Engineer: The target is an Immunity 51 family protein from Flammeovirgaceae, possibly one domain of it: MKTSKDLNIPENLQEIISKEEYWEDDQFFPLNISITYGYDGDKSYTSYQISFEPEDAFEEINNIIRELKGEVSGYEWEVLIRKYLELKDPKLEEYTNGDSEWETCVLWITSEDFFRKLLDHTIEVTINHALAYKLLS

The starting design is a 68-residue minibinder: MVEYTEEELKAFKRYRRMFRAWRRDSGLSVEEVARRVFARAYRKSGGDLRFTYRFALFLAEYLRRRRR

Predicted starting complex, target first:
Amino acid sequence: MKTSKDLNIPENLQEIISKEEYWEDDQFFPLNISITYGYDGDKSYTSYQISFEPEDAFEEINNIIRELKGEVSGYEWEVLIRKYLELKDPKLEEYTNGDSEWETCVLWITSEDFFRKLLDHTIEVTINHALAYKLLS
Amino acid sequence: MVEYTEEELKAFKRYRRMFRAWRRDSGLSVEEVARRVFARAYRKSGGDLRFTYRFALFLAEYLRRRRR
């Protein structure tokens, strides 16, 4: 099973994003990893993002969400992941930002170290059916 | 009805991810971000007008369905 230790962010990331304004990695498919630079006024930041479309993956968890909540969406997936983070790593949950939509679950963070933890926890949620059931009950 | 190939959907979903991230992070308007993503799709496809037009349909459908 892949973990965040398998995520190799290029040493020349700044050069890549300066030219392409975007970097992504698909090795964690169905999870997409992407990195952009953002701006808050004059201050720049690095945005590390995990995203996926529930319609394309994780059907066993989707069935649990559908059973307990009536529908599955990127919004409901973000709720599930945040409940997991509150249980396992509440400081990380505090730093995790959401940008989810109906079709896409989107979580992002501005620290690489925290992002690596977020990736590992998100992977765990996608495979831990019993815990998903407990968290959404 | 417009149906997209598997390869088109993979590429279009990638450009949609870029659109969403840039809309959030760039400080640019939705229209400016869309224009940049279309220009990128056109350039990266080697000037493929059919590909870019079909992506425009894909993105327009996405934008009609969404509220932020």

Where does it sit?

Analyst: Its first helix lies across target strands bearing Asn32, Tyr45, Ser47, Gln49 and Trp108, ringed by acidic residues. Helix 2 reaches target Glu20 and Glu21, and helix 3 reaches target Glu101 and Glu103. All structures and outcomes here are computed, not measured.

Engineer: Take the starting design as the baseline. What does R66K do? Binder Arg66, in helix 3, only grazes target Glu101.

Analyst: It is predicted to be harmless, and the baseline stays. Lys66 forms a salt bridge with Glu101, but the swap conserves charge and brings no net gain.

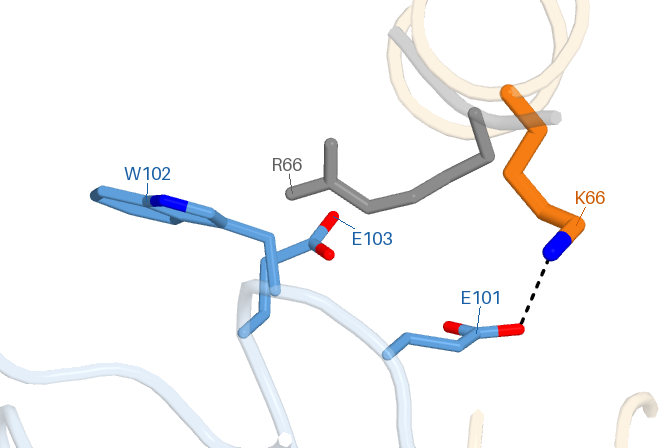
R66K beside target Glu101, Trp102 and Glu103, with the old side chain gray, the new one orange and target residues blue. In every panel, a dashed line is a polar contact in that particular model; the description keeps to bonds found in a majority of the models.

Engineer: And R40A? In helix 2, Arg40 salt-bridges target Glu20 and hydrogen-bonds to its backbone.

Analyst: The modelled interface deteriorates. Ala40 makes no steady contact, presumably because a methyl group can neither reach that far nor donate a hydrogen bond.

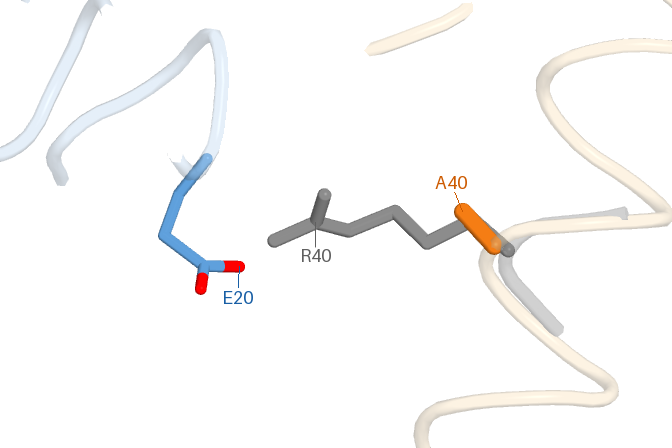
R40A with target Glu20.

Engineer: What about R17Q/A21S/Y62N? Arg17 pairs with target Glu24 and hydrogen-bonds to target Asn32. Ala21 brushes target Gln49, while Tyr62 hydrogen-bonds to target Glu101 and rests against Glu103.

Analyst: Predicted binding is about unchanged, so the baseline stands. Gln17 lies against target Ser51, Ser21 hydrogen-bonds to Gln49, and Asn62 hardly reaches Glu103. New polar contacts may offset the lost ones.

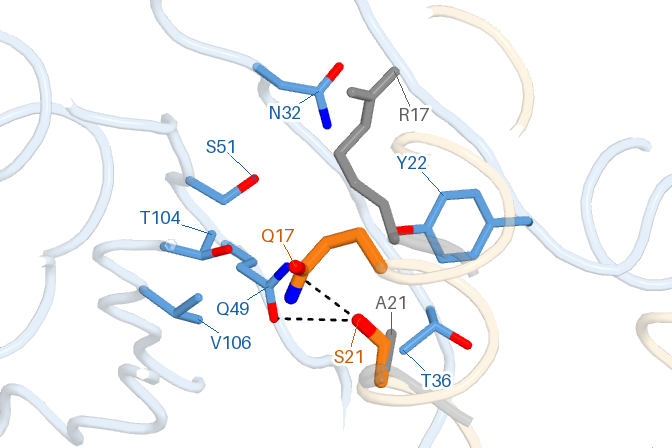
R17Q and A21S among target Tyr22, Asn32, Gln49 and Ser51.

Engineer: R16D changes a helix 1 arginine that salt-bridges target Glu53. What follows?

Analyst: The mutant is far less likely to bind, by the model, which cannot place it with confidence. A carboxylate facing this acidic rim is probably repelled.

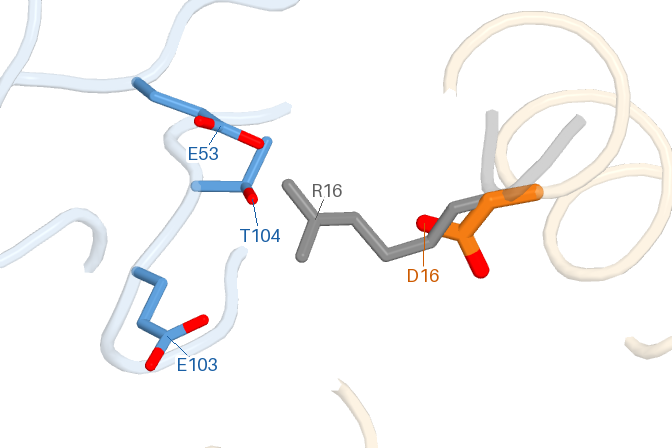
R16D near target Glu53, Glu103 and Thr104.

Engineer: How does D25N fare? Asp25, late in helix 1, hydrogen-bonds to target Thr36, Tyr45 and Ser47, and pairs backbone to backbone with target Tyr39.

Analyst: It is predicted to be helpful and becomes the baseline. Asn25 keeps the bonds to Thr36, Tyr45 and Tyr39, and nestles against target Tyr37 and Gly38. The amide likely preserves the fit while removing a negative charge from an acidic neighborhood.

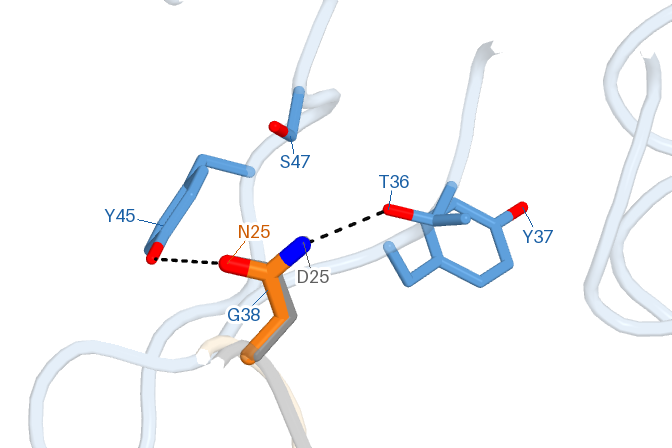
D25N among target Thr36, Tyr37, Gly38, Tyr45 and Ser47.

Engineer: On that baseline, consider S26T/R40Q/K44R. Ser26 has no lasting contact, while Arg40 and Lys44 both pair with target Glu20.

Analyst: This mutant is less likely to bind, by the model. Arg44 keeps its salt bridge and binder Arg43 adds one, but Gln40 scarcely meets Glu20 and Thr26 only skims target Tyr39. Losing the backbone bond from position 40 may matter, though no mutation is isolated.

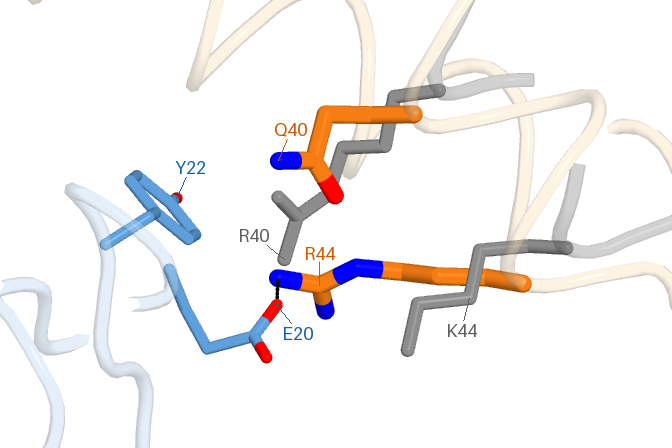
K44R and R40Q near target Glu20 and Tyr22.

Engineer: And W22L/R24Q/A56S? Trp22 leans on target Glu21 and bonds to its backbone. Arg24 hydrogen-bonds to target Ser47 and Gln49, pairs with Asp99 and lies on Trp108. Ala56, in helix 3, makes no steady target contact.

Analyst: Together they are predicted to be harmful. Leu22 retains only the packing, and Ser56 stays off the interface. Gln24 keeps Ser47 and Trp108 but loses the salt bridge, one plausible cause.

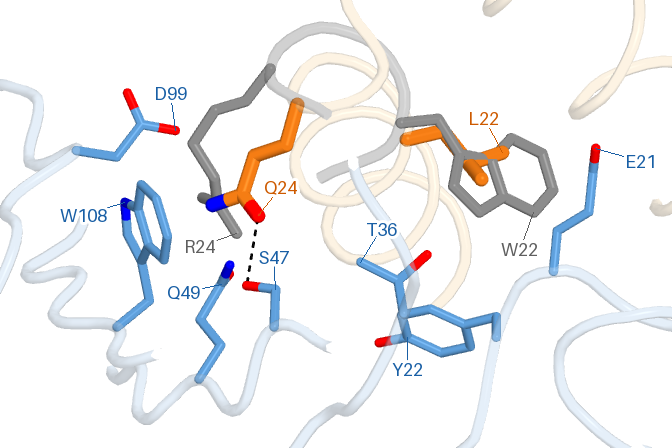
R24Q and W22L with target Glu21, Ser47, Gln49, Asp99 and Trp108.

Engineer: What happens with M18L/K44A/R66K? Met18 sits against target Tyr22 and Lys44 pairs with target Glu20. In this baseline, Arg66 salt-bridges target Glu101.

Analyst: The modelled interface deteriorates sharply. Leu18 still meets Tyr22, but Ala44 lets go of Glu20 and Lys66 hardly touches Glu101. Weaker charge pairing at both edges could explain it. R66K alone was neutral on the starting design, which casts more suspicion on the other mutations.

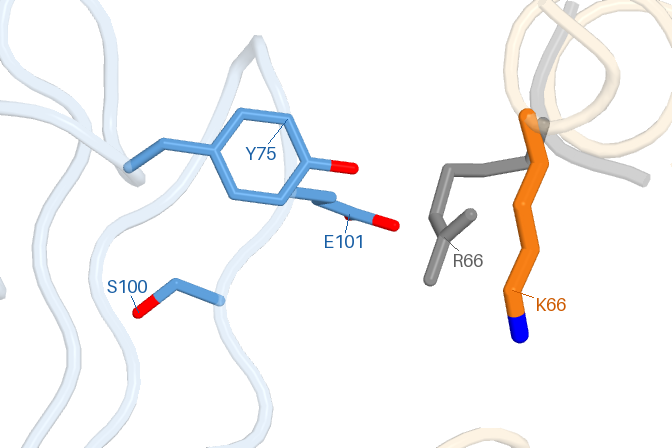
R66K near target Tyr75, Ser100 and Glu101.

Engineer: How about R17A, at the arginine engaging target Glu24 and Asn32?

Analyst: It is predicted to be very harmful. Ala17 only brushes the strands beneath it. Since glutamine was tolerated alongside other mutations, the position may need reach and polarity more than charge itself.

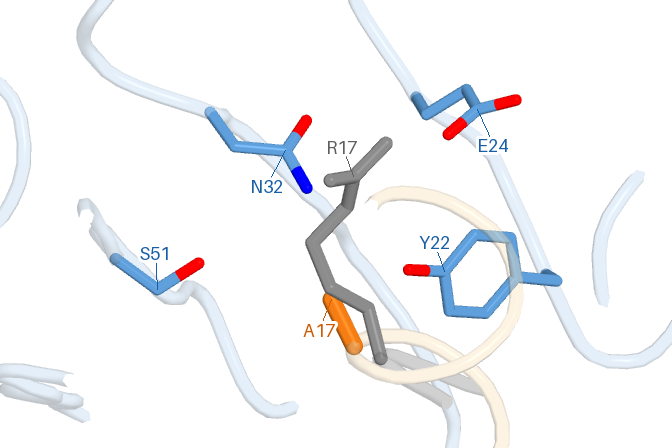
R17A with target Tyr22, Glu24, Asn32 and Ser51.

Engineer: And R24Q by itself? That arginine spans target Ser47, Gln49, Asp99 and Trp108.

Analyst: By the model, binding becomes less likely. Gln24 hydrogen-bonds to Gln49 and Asp99 and still lies on Trp108. A neutral amide apparently cannot replace a guanidinium that supplies both charge pairing and hydrogen bonds.

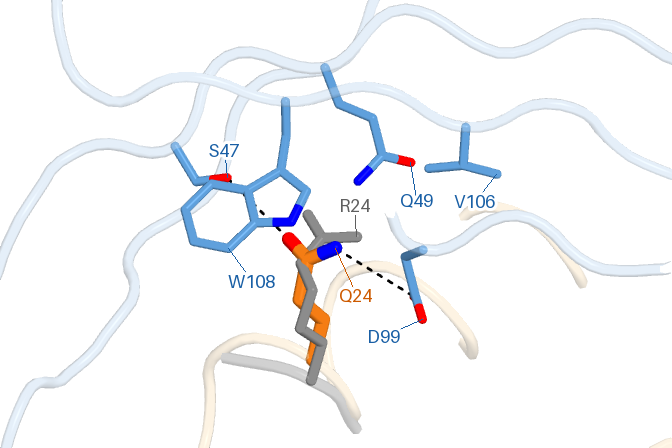
R24Q among target Ser47, Gln49, Asp99 and Trp108.

Engineer: R14L/M18Y/R20L falls entirely in helix 1. Arg14 pairs with target Glu24, and Met18 contacts target Tyr22. Arg20 salt-bridges target Glu101, hydrogen-bonds to Thr104 and lies along Asp99 and Val106.

Analyst: The combination is predicted to be severely harmful, with no reliable bound arrangement. Leucines facing carboxylates seem a poor match, though the bulkier Tyr18 could also contribute.

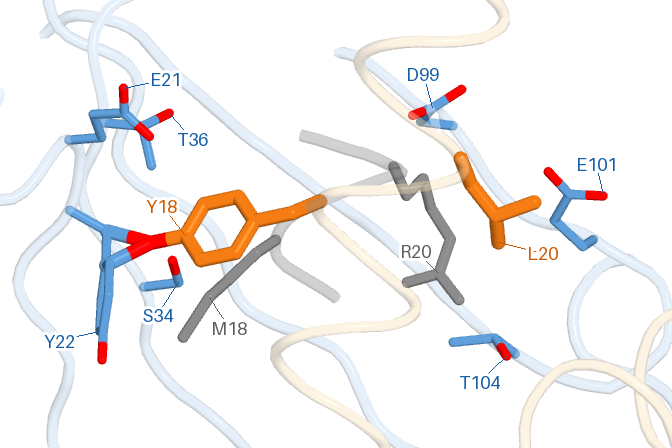
R20L and M18Y near target Tyr22, Asp99, Glu101 and Thr104.

Engineer: What of R20L/R65V/R66H? Arg20 and Arg66 pair with target Glu101, and Arg65 with target Glu103.

Analyst: The modelled interface deteriorates greatly. Leu20 just grazes the acidic loop, Val65 loses contact, and His66 hydrogen-bonds to Glu103. Binder Arg23 and Arg68 pick up Glu101, but seemingly cannot make up for the arginines removed.

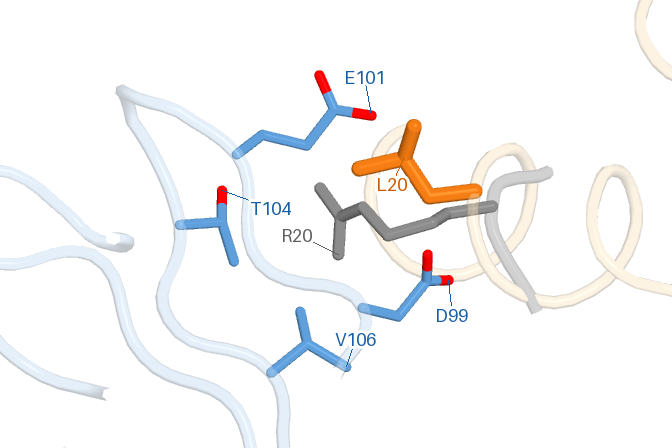
R20L with target Asp99, Glu101, Thr104 and Val106.

Engineer: And N25S/R65H/R66K? Asn25 bonds to target Thr36, Tyr45 and Tyr39, while the arginines hold target Glu103 and Glu101.

Analyst: This mutant is less likely to bind, by the model. Ser25 bonds to the backbone of target Tyr37 and Tyr39 but loses Thr36 and Tyr45. His65 disengages, and Lys66 keeps its salt bridge. The shorter serine or the missing charge at 65 could be responsible.

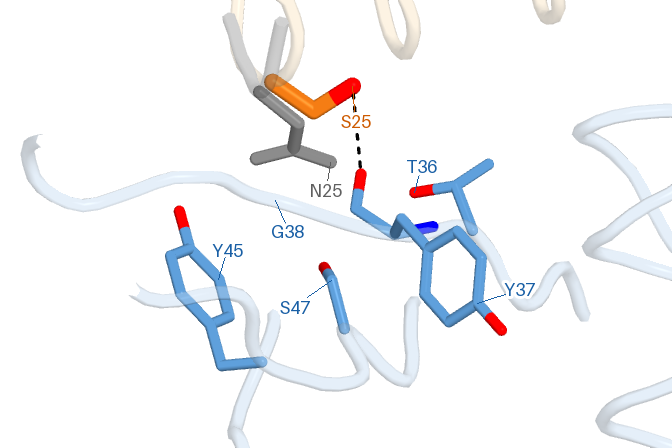
N25S among target Thr36, Tyr37, Gly38 and Tyr45.

Engineer: How does W22N/S26F/R66N do? Trp22 rests on target Glu21 and bonds to its backbone, Ser26 has no steady partner, and Arg66 pairs with target Glu101.

Analyst: It is predicted to be strongly harmful. Phe26 gains packing on Glu21 and target Tyr37 and Tyr39, but Asn22 nearly loses Glu21, and Asn66 touches Glu101 without a salt bridge. Those losses may outweigh the aromatic contact.

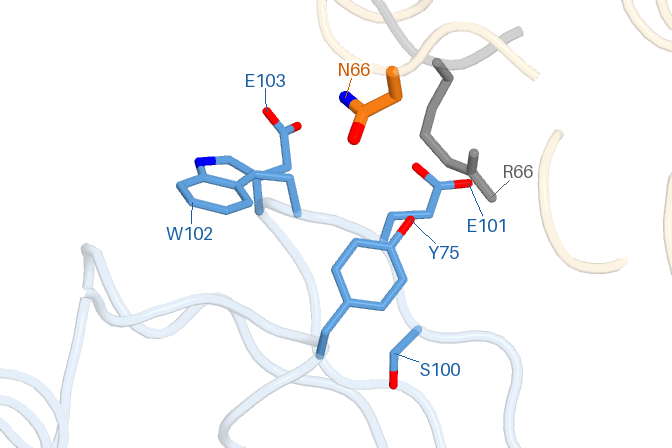
R66N near target Ser100, Glu101, Trp102 and Glu103.

Engineer: Consider R16L/R17H/R40M. Arg16 now pairs with target Glu53 and Glu103, Arg17 with target Glu24, and Arg40 with target Glu20.

Analyst: The modelled interface deteriorates, and the binder shifts. Leu16 has no steady partner, His17 skims target Gln49 and Ser51, and Met40 settles against target Glu21. Losing these scattered charge anchors probably lets it slide.

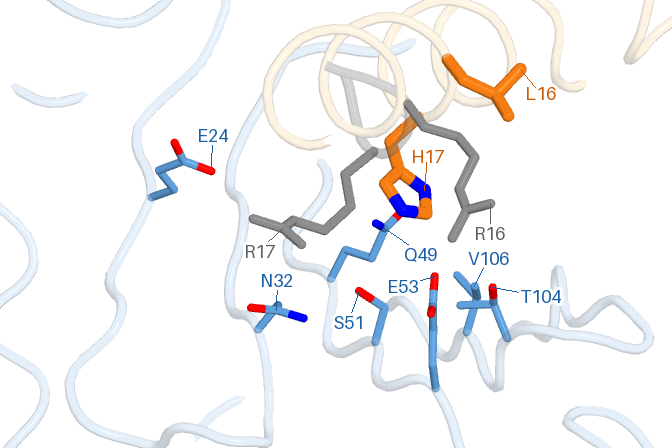
R17H and R16L with target Glu24, Asn32, Gln49, Ser51 and Glu53.

Engineer: What about W22L/S26T/R40Q? Trp22 packs against target Glu21, Ser26 lacks a partner, and Arg40 holds both the side chain and backbone of target Glu20.

Analyst: The modelled interface improves, and this becomes the baseline. Leu22 contacts Glu21 and target Tyr37, Thr26 lies against Tyr37 and Tyr39, and Gln40 keeps the backbone bond to Glu20. Each mutation appeared earlier in an unfavorable mutant, so none earns credit alone. Leucine and threonine may work jointly to cover Tyr37.

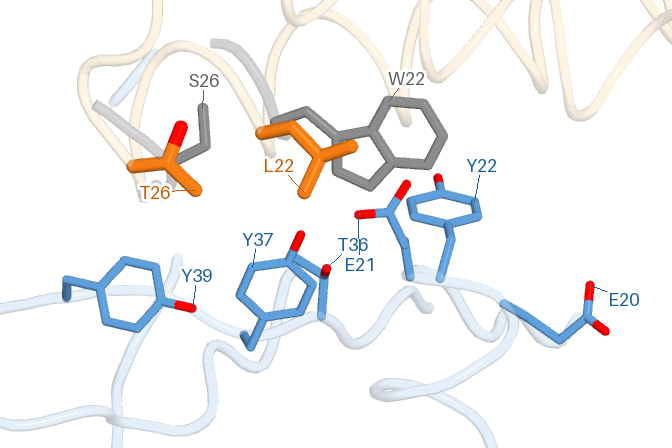
W22L and S26T near target Glu21, Tyr37 and Tyr39.

Engineer: And F12G/Y15F/R24Q on that baseline? Phe12 and Tyr15, in helix 1, have no steady target contacts. Arg24 still engages target Ser47, Gln49, Asp99 and Trp108.

Analyst: The mutant is much less likely to bind, by the model. Gly12 and Phe15 remain off the interface, while Gln24 touches Asp99 and Trp108 without hydrogen bonds or a salt bridge. R24Q was already unfavorable alone, and glycine may also destabilize the helix, which the contacts cannot show.

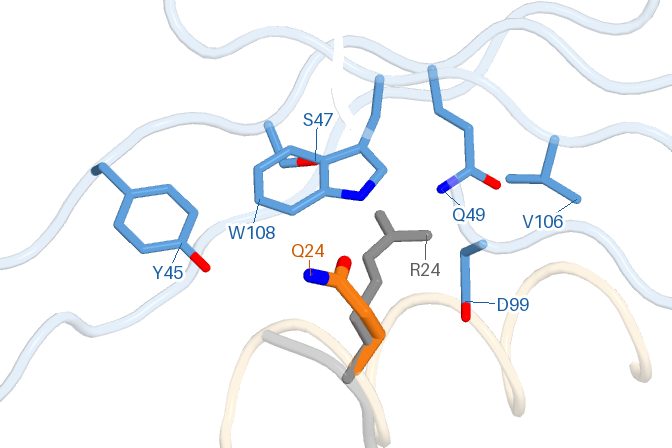
R24Q with target Ser47, Gln49, Asp99 and Trp108.

Engineer: Which design is best overall?

Analyst: The one carrying W22L/D25N/S26T/R40Q, which has a confidently modelled interface and is predicted to be far more likely to bind than the start: MVEYTEEELKAFKRYRRMFRALRRNTGLSVEEVARRVFAQAYRKSGGDLRFTYRFALFLAEYLRRRRR

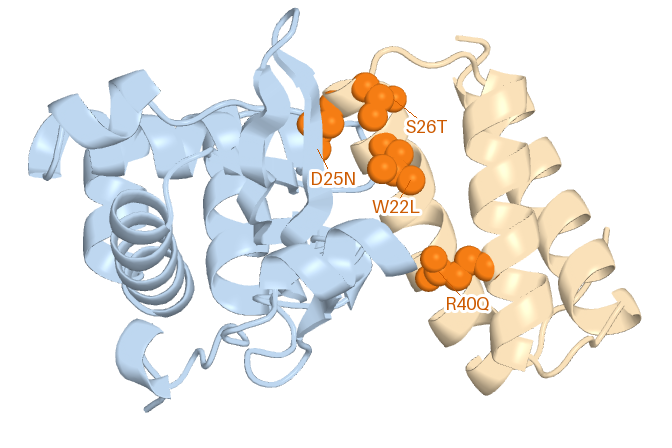
The final complex, with the target pale blue, the binder pale orange and side chains that differ from the start as orange spheres.

Engineer: So what does this target want from a binder?

Analyst: The predictions favor a positively charged helix 1, with Arg16 facing target Glu53, Arg20 facing Glu101, and Arg24 spanning Ser47, Gln49, Asp99 and Trp108. Binder position 17 does best with a long polar side chain, and 25 with asparagine rather than aspartate. Leu22 and Thr26 are favored around target Tyr37, in combination with Gln40 bonding to the backbone of target Glu20. Positive residues at binder positions 44, 65 and 66 appear useful at the acidic edges, though that evidence comes from combined mutations.

The predictions argue against a negative charge at 16, alanine at 17 or 40, and glutamine at 24. They also disfavor combinations that trade charge-paired arginines for hydrophobic side chains.